Designing a nanobody against an ABM domain-containing protein

Target, an ABM domain-containing protein from unclassified Chloroflexota: MGENNMVVVQNRITAPASMAERIEHGFGQHSNLNEQPGFVSFKLLKATQAPGVAEDEVLYIASTEWESMEAYEAWRSGDAFARAHSGGQGPMRATLEIFEVKVTR

Starting nanobody, numbered sequentially along the chain: QVQLVESGGGLVQAGGSLRLSCAASGRTLSNYIIGWFRQAPGKEREIVGAIIWSSGRTYYADSVRGRVTISRDYAQNTVYLQMNSLKPEDTAVYYCAALDDLLYPFLESPYLYLYWGQGTQVTVSS

Modelled complex:
Amino acid sequence: MGENNMVVVQNRITAPASMAERIEHGFGQHSNLNEQPGFVSFKLLKATQAPGVAEDEVLYIASTEWESMEAYEAWRSGDAFARAHSGGQGPMRATLEIFEVKVTR
Amino acid sequence: QVQLVESGGGLVQAGGSLRLSCAASGRTLSNYIIGWFRQAPGKEREIVGAIIWSSGRTYYADSVRGRVTISRDYAQNTVYLQMNSLKPEDTAVYYCAALDDLLYPFLESPYLYLYWGQGTQVTVSS
């Protein structure tokens, strides 16, 4: 049985529906993520059914998967836990959640 | 809301230097990355470099690496772009913009920056 220390880091993004194309295009642009040690995958998820999402809003999750918390923290320059963020104060609001992967099948 | 104003553009000879300023108002920059972008006629807006306001850590695009330096004046809420060894291909409108620093991996994408200045023209003559 191999060790699984993987973590998933999610930015939950709420924005006006008018920003949907801009957000999807923005996250689809080139980034250095695939070159980062310990990076596994990225997905931008759009909610199609979620409680509390207004008809004029969209909800996205920008989800990154990492081999370990250490790999994620190295990428964030060791700064990930020092800041509390309210997710911005403009029309696009983001919050950060970090999860350990406990089961994979 | 963050309001950004660029200044310092102008005409300069190839090989010369220029310093651009990006003055911010409206709120503190503590949770933002400030990016410098440029757009030449007929081309898409491209990143030049960026600075994480809280830490002072910088990023530079390969096309300008070694020729530019980004710095901040914490007290004046201002970011600077120092450009040296300027070339005619550096001719463009230069913009500063602000990004939520949680989106750091995507700092090269202009589409995720919410607040933009009006731009300042830089013209490099041969």
């Amino acid at each position: 049985m191999g060790e699984n220390n993987m973590v998933v880091v999610q930015n939950r993004i709420t924005a006006p529906a008018s920003m949907a194309e801009r957000i999807e295009h923005g996250f689809g642009q080139h980034s250095n993520l695939n070159e980062q040690p310990g990076f596994v995958s990225f997905k931008l998820l759009k909610a199609t059914q979620a409680p509390g999402v207004a008809e004029d809003e969209v909800l996205y999750i920008a989800s990154t998967e990492w081999e370990s918390m250490e790999a994620y923290e190295a990428w964030r320059s060791g700064d990930a836990f020092a800041r509390a963020h309210s997710g911005g104060q403009g029309p696009m609001r983001a919050t950060l959640e970090i999860f350990e992967v406990k089961v994979t099948r | 809301q963050v309001q950004l104003v660029e200044s310092g553009g102008g005409l300069v000879q190839a090989g010369g230097s220029l310093r651009l300023s990006c003055a911010a108002s409206g709120r503190t920059l503590s949770n933002y990355i400030i990016g410098w972008f440029r757009q030449a006629p007929g081309k898409e807006r491209e990143i030049v470099g960026a600075i994480i306001w809280s830490s002072g850590r910088t990023y530079y695009a390969d096309s300008v690496r070694g020729r530019v330096t980004i710095s901040r004046d914490y007290a004046q809420n201002t970011v600077y772009l120092q450009m040296n060894s300027l070339k005619p291909e550096d001719t463009a409108v230069y913009y500063c913009a602000a990004l939520d620093d949680l989106l750091y991996p995507f700092l090269e994408s202009p589409y995720l920056y919410l607040y933009w200045g009006q731009g300042t023209q830089v013209t490099v003559s041969s």

All structures and binding outcomes here are computed predictions rather than measurements.

1. Problem: With the starting design as the reference, is L114N predicted to mature affinity? Solution: No, predicted affinity stays about flat. In the binder's CDR3 loop, Leu114 rests against target Met92, which the polar asparagine only grazes. Binder Leu112 picks up that contact, perhaps compensating. The reference stays.

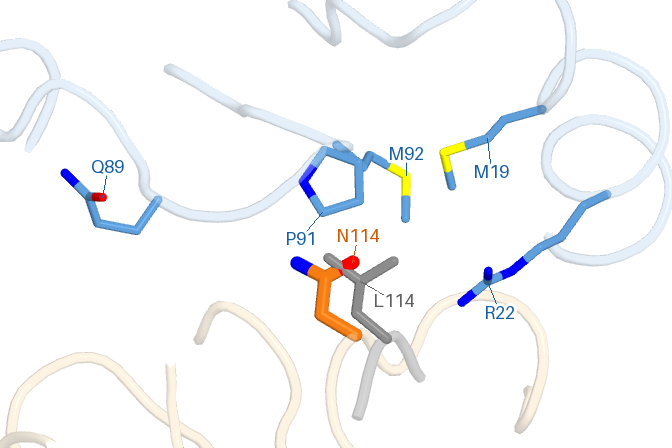
L114N near target Arg22, Pro91 and Met92, with the old side chain gray, the new one orange and target residues blue. Only one of the repeated predictions is pictured each time, with dashes for its possible hydrogen bonds; the text follows the consensus of the predictions, so the two can differ.

2. Problem: Does R27A+Y113T affect modelled binding? Solution: It seems to: predicted binding weakens sharply. In the reference, CDR1's Arg27 hydrogen-bonds to target Gln89, and the backbone of CDR3's Tyr113 to target Arg22. The candidate has no reliable placement on the target, and neither edit can be blamed alone.

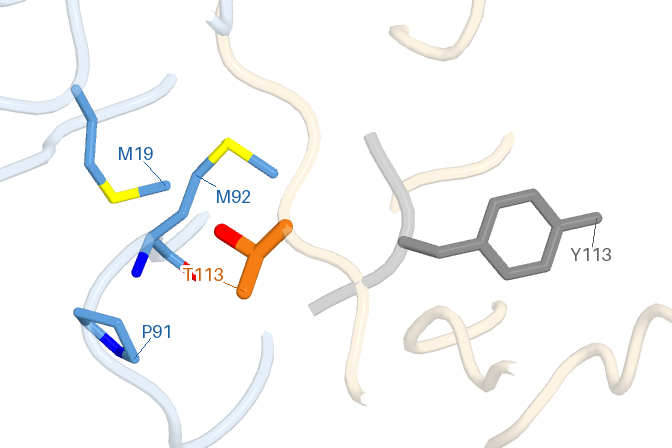
Y113T, laid onto the earlier design's pose, near target Met19, Pro91 and Met92.

3. Problem: Is Y104G expected to hold the target more firmly than the reference does? Solution: Yes, more firmly in the model. Both tyrosine and glycine at this CDR3 position merely brush target Trp75. The binder shifts, bringing its Ile52 against Trp75 and its Ser54 into a hydrogen bond with target Ser77, while its Arg27 leaves target Gln89. Glycine's flexibility may let the loop resettle. This candidate becomes the reference.

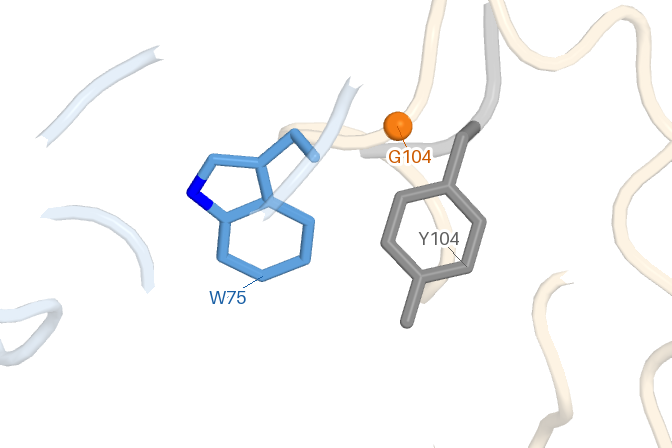
Y104G beside target Trp75.

4. Problem: Predict the effect of F106W on complex formation. Solution: It is predicted to be essentially unaffected. CDR3's Phe106 sits among target Phe27, Leu33, Phe42 and Thr64. Tryptophan keeps the phenylalanines and trades the others for target Ala62 as the pose shifts. This largely hydrophobic patch apparently accepts either aromatic, and the reference keeps phenylalanine.

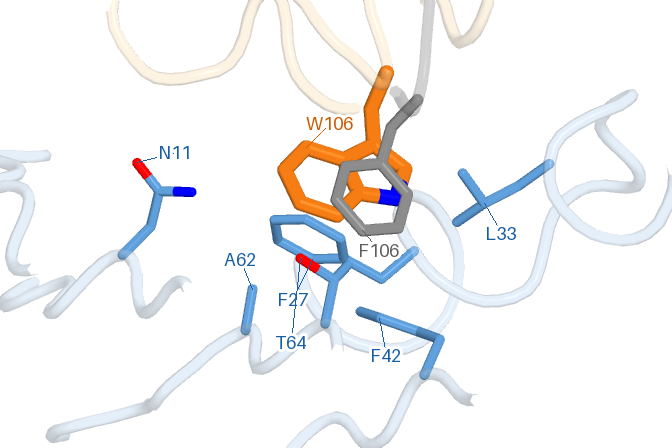
F106W among target Phe27, Leu33, Phe42, Ala62 and Thr64.

5. Problem: What is the predicted binding outcome of G104Y+S109A? Solution: A large reduction, with no dependable pose. CDR3's Ser109 hydrogen-bonds to the backbone of target Gly26, and alanine has no hydroxyl to do so. Since G104Y only restores the starting residue, this candidate is the starting design plus S109A. That design did dock, which points to the serine as important.

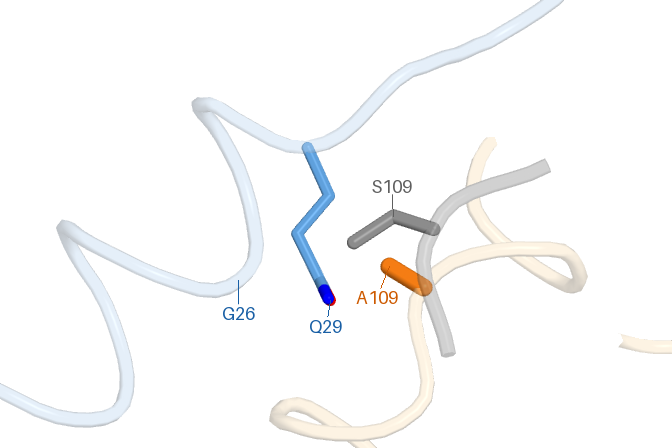
S109A beside target Gly26 and Gln29.

6. Problem: Would L112M count as affinity-maturing in the model? Solution: No, it severely erodes predicted affinity. CDR3's Leu112 lies against Gly26 and Phe27 of a target helix, and the methionine candidate finds no convincing pose. Both side chains are hydrophobic, so leucine's branched shape may be what matters.

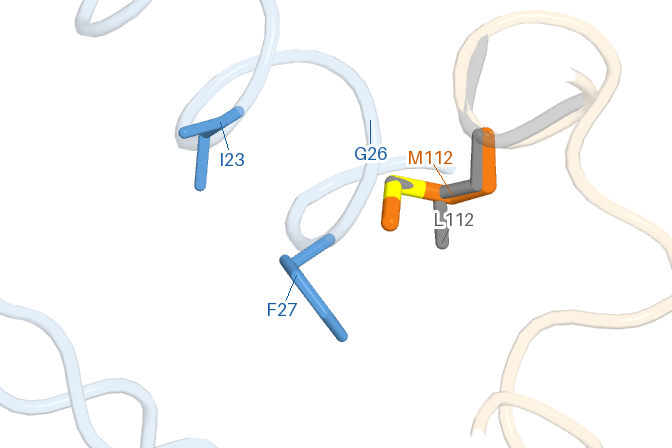
L112M, laid onto the earlier design's pose, near target Ile23, Gly26 and Phe27.

7. Problem: Does D101M change how the binder is expected to bind? Solution: It appears to: predicted binding weakens. CDR3's Asp101 forms a salt bridge with target Arg83 and a hydrogen bond with target Ser77. Uncharged methionine makes neither and leans on target Ala82 in a shifted pose. Losing the charge pairing is the likely cost.

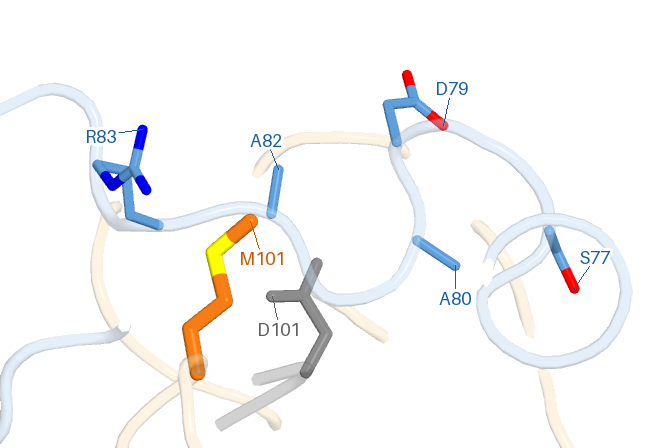
D101M near target Ser77, Ala82 and Arg83.

8. Problem: Does R57H leave the target more firmly bound in the model? Solution: No, it is predicted to be less firmly bound. CDR2's Arg57 touches target Ala74, whereas the shorter histidine meets target Ala80. As the binder moves, its Asn31 loses target Arg83 and its Ile52 loses target Trp75. Arginine's reach may help here, though the contacts do not settle the cause.

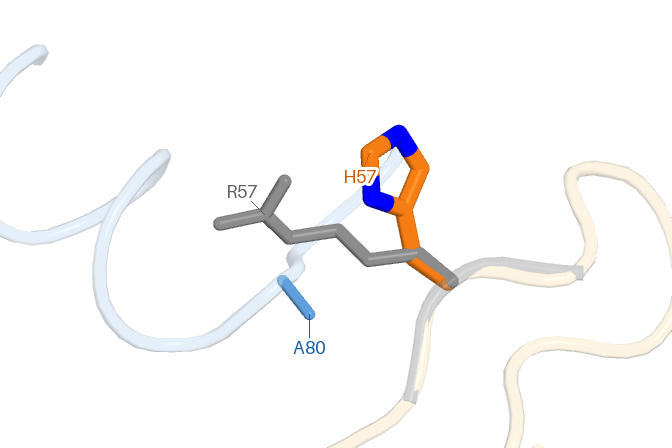
R57H near target Ala80, with the old binder laid onto the new pose.

9. Problem: Predict how G104Y+P105S affects complex formation. Solution: The prediction is essentially unchanged. CDR3's Pro105 nestles against target Trp66 and Trp75. In the shifted pose, binder Ser105 hydrogen-bonds to Trp75 and binder Tyr104 to its backbone, but the Trp66 contact goes. Gains and losses may cancel, so tyrosine at 104 is not always a handicap. The reference stays.

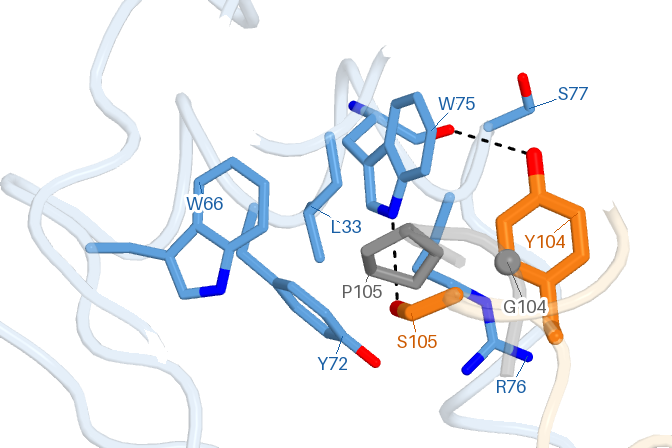
G104Y+P105S near target Trp66, Trp75 and Arg76.

10. Problem: What binding outcome is computed for D101M+P105S? Solution: A large reduction, with no trustworthy pose. The edits remove the aspartate that pairs with target Arg83 and the proline that lies against target Trp66 and Trp75. D101M alone fares less badly, so P105S seems to add to the cost in this setting.

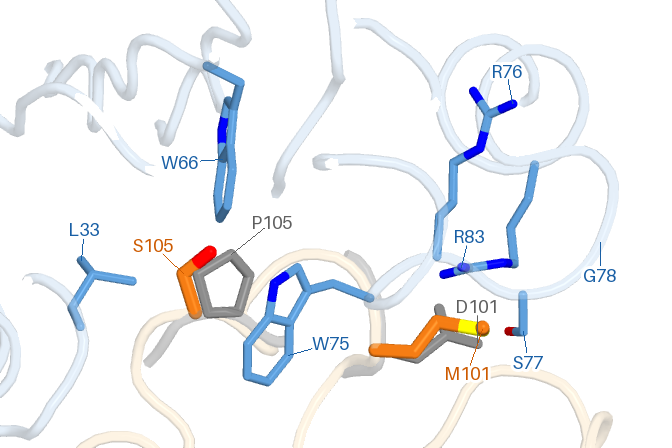
D101M+P105S, laid onto the earlier design's pose, near target Trp66, Trp75 and Arg83.

11. Problem: Is L102M predicted to mature affinity? Solution: No, it erodes predicted affinity. CDR3's Leu102 contacts target Ala80, Arg83 and Leu96. Methionine leaves Ala80 and extends to target His85, Ala94 and Thr95, while the shifted binder loses hydrogen bonds from its Asn31 and Ser54. The broader contact brings no benefit, for reasons that remain unclear.

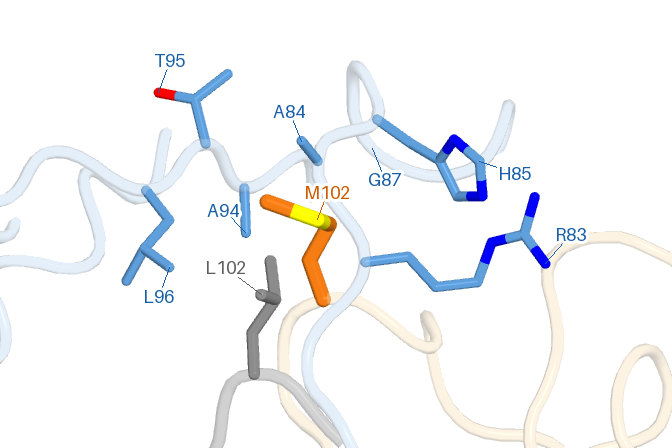
L102M among target Arg83, His85, Ala94, Thr95 and Leu96.

12. Problem: Does Y111R affect predicted binding? Solution: It seems to: predicted binding weakens drastically, leaving no credible pose. CDR3's Tyr111 lies along target His25, Gly26 and Gln29, with its backbone hydrogen-bonded to target Arg22. A positive charge so near that arginine may be repelled.

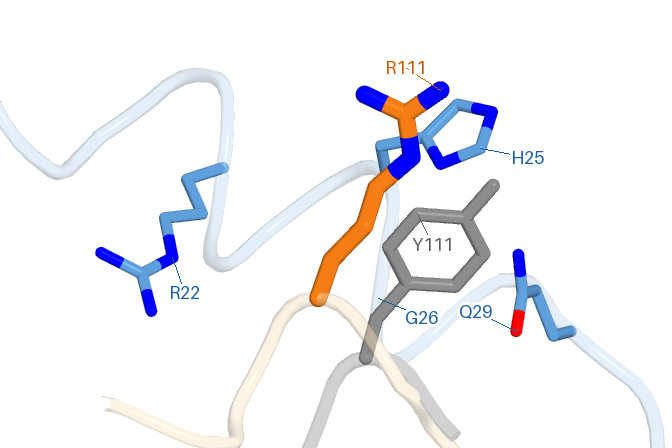
Y111R near target Arg22, His25, Gly26 and Gln29.

13. Problem: Is the target expected to be held more firmly with S30Y? Solution: No, less firmly in the model. CDR1's Ser30 only skims target Ser77, and tyrosine finds no lasting partner. Neighbouring binder Asn31 loses its hold on target Arg83, suggesting that the bulky ring disturbs the loop.

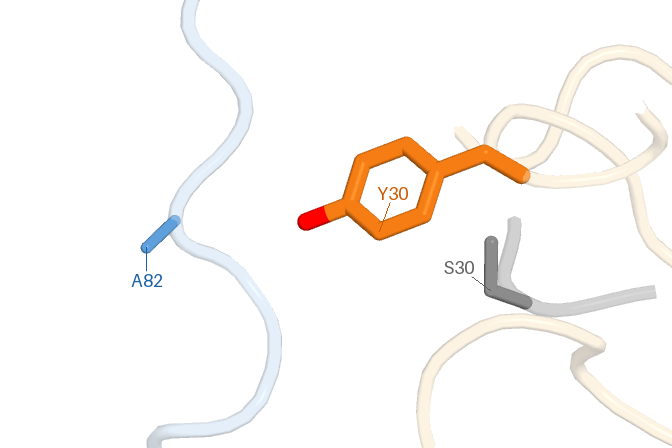
S30Y near target Ala82.

14. Problem: Predict the effect of L102N+P105S on complex formation. Solution: It is predicted to stay about the same. The pose shifts, and binder Asn102 hydrogen-bonds to the backbones of target His85 and Ala94, while its own backbone bonds to target Asn11. Binder Ser105 keeps target Trp75 but not Trp66. The new bonds may offset lost hydrophobic contact, and the reference stays.

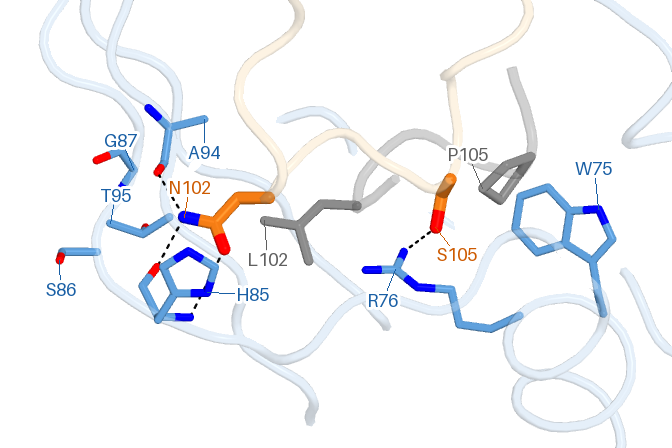
L102N+P105S near target Trp75, His85, Ala94 and Thr95.

15. Problem: What is the modelled binding outcome of G104N+P105Q? Solution: An improvement. In a shifted pose, binder Gln105 gives up proline's contacts with target Trp66 and Trp75, reaches target Val9 and Tyr72, and hydrogen-bonds to target Thr64. Both new residues also bond through their backbones to target Arg76. Glutamine's length and polar tip seem well suited, but the two edits cannot be credited separately. This candidate becomes the reference.

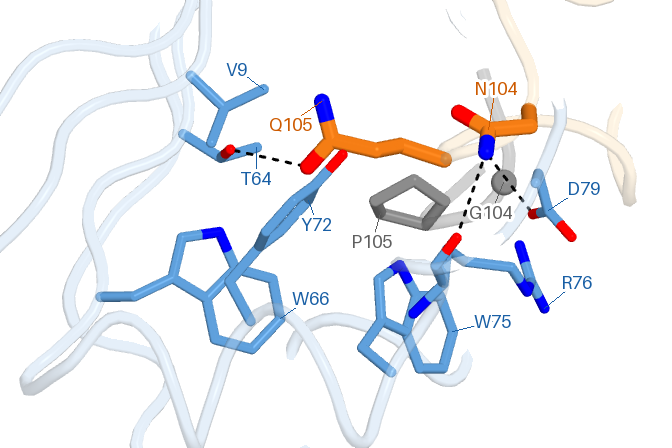
G104N+P105Q near target Val9, Thr64, Tyr72 and Arg76.

16. Problem: Would Y111D count as affinity-maturing in the model? Solution: Yes, it matures predicted affinity. Binder Asp111 keeps tyrosine's hydrogen bonds to target Arg22 and His25 and adds one from its backbone to target Gln29. Binder Ser109 and Pro110 also settle against Gln29. A negative charge near Arg22 plausibly helps, consistent with arginine's poor showing here, although no salt bridge is modelled. This candidate becomes the reference.

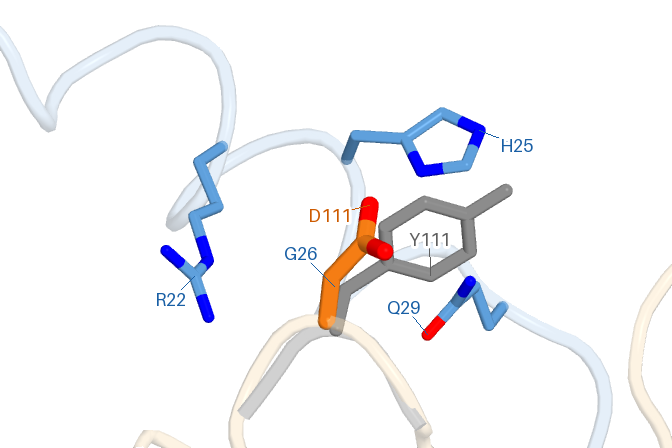
Y111D beside target Arg22, His25, Gly26 and Gln29.

The best design overall carries Y104N+P105Q+Y111D relative to the start. It is predicted to bind far better, with a confidently modelled interface.

Final sequence: QVQLVESGGGLVQAGGSLRLSCAASGRTLSNYIIGWFRQAPGKEREIVGAIIWSSGRTYYADSVRGRVTISRDYAQNTVYLQMNSLKPEDTAVYYCAALDDLLNQFLESPDLYLYWGQGTQVTVSS

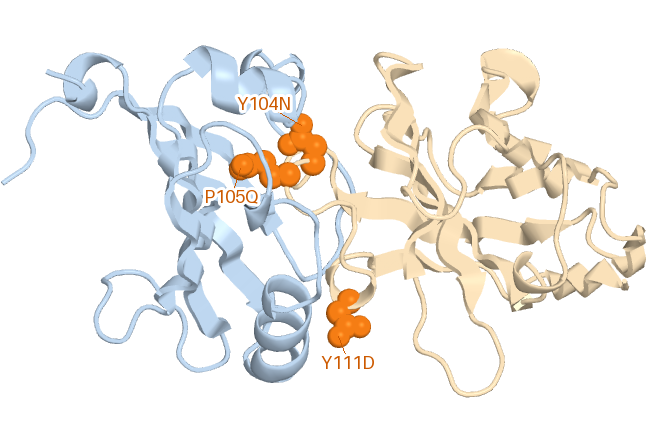
The whole final complex, with the target pale blue, the binder pale orange and side chains that differ from the start as orange spheres.

The predictions favour an interface carried mainly by CDR3. Along the target helix bearing Arg22 to Phe27, they favour serine at binder position 109 to bond with the Gly26 backbone, aspartate at 111 near Arg22 and His25, and leucine at 112 against Phe27. Binder position 106 suits an aromatic against target Phe27 and Phe42. Asparagine at 104 and glutamine at 105 do well as a pair, with the glutamine reaching target Thr64. Complementary charges complete the final model: binder Asp101 with target Arg83, binder Glu108 with target Arg76, and binder Arg57 with target Asp79.

Binder position 114 tolerates asparagine, as does 102 alongside Ser105. The predictions disfavour methionine at 101, 102 or 112, arginine at 111, histidine at 57, tyrosine at 30, the pair R27A+Y113T and, most likely, removing the hydroxyl at 109.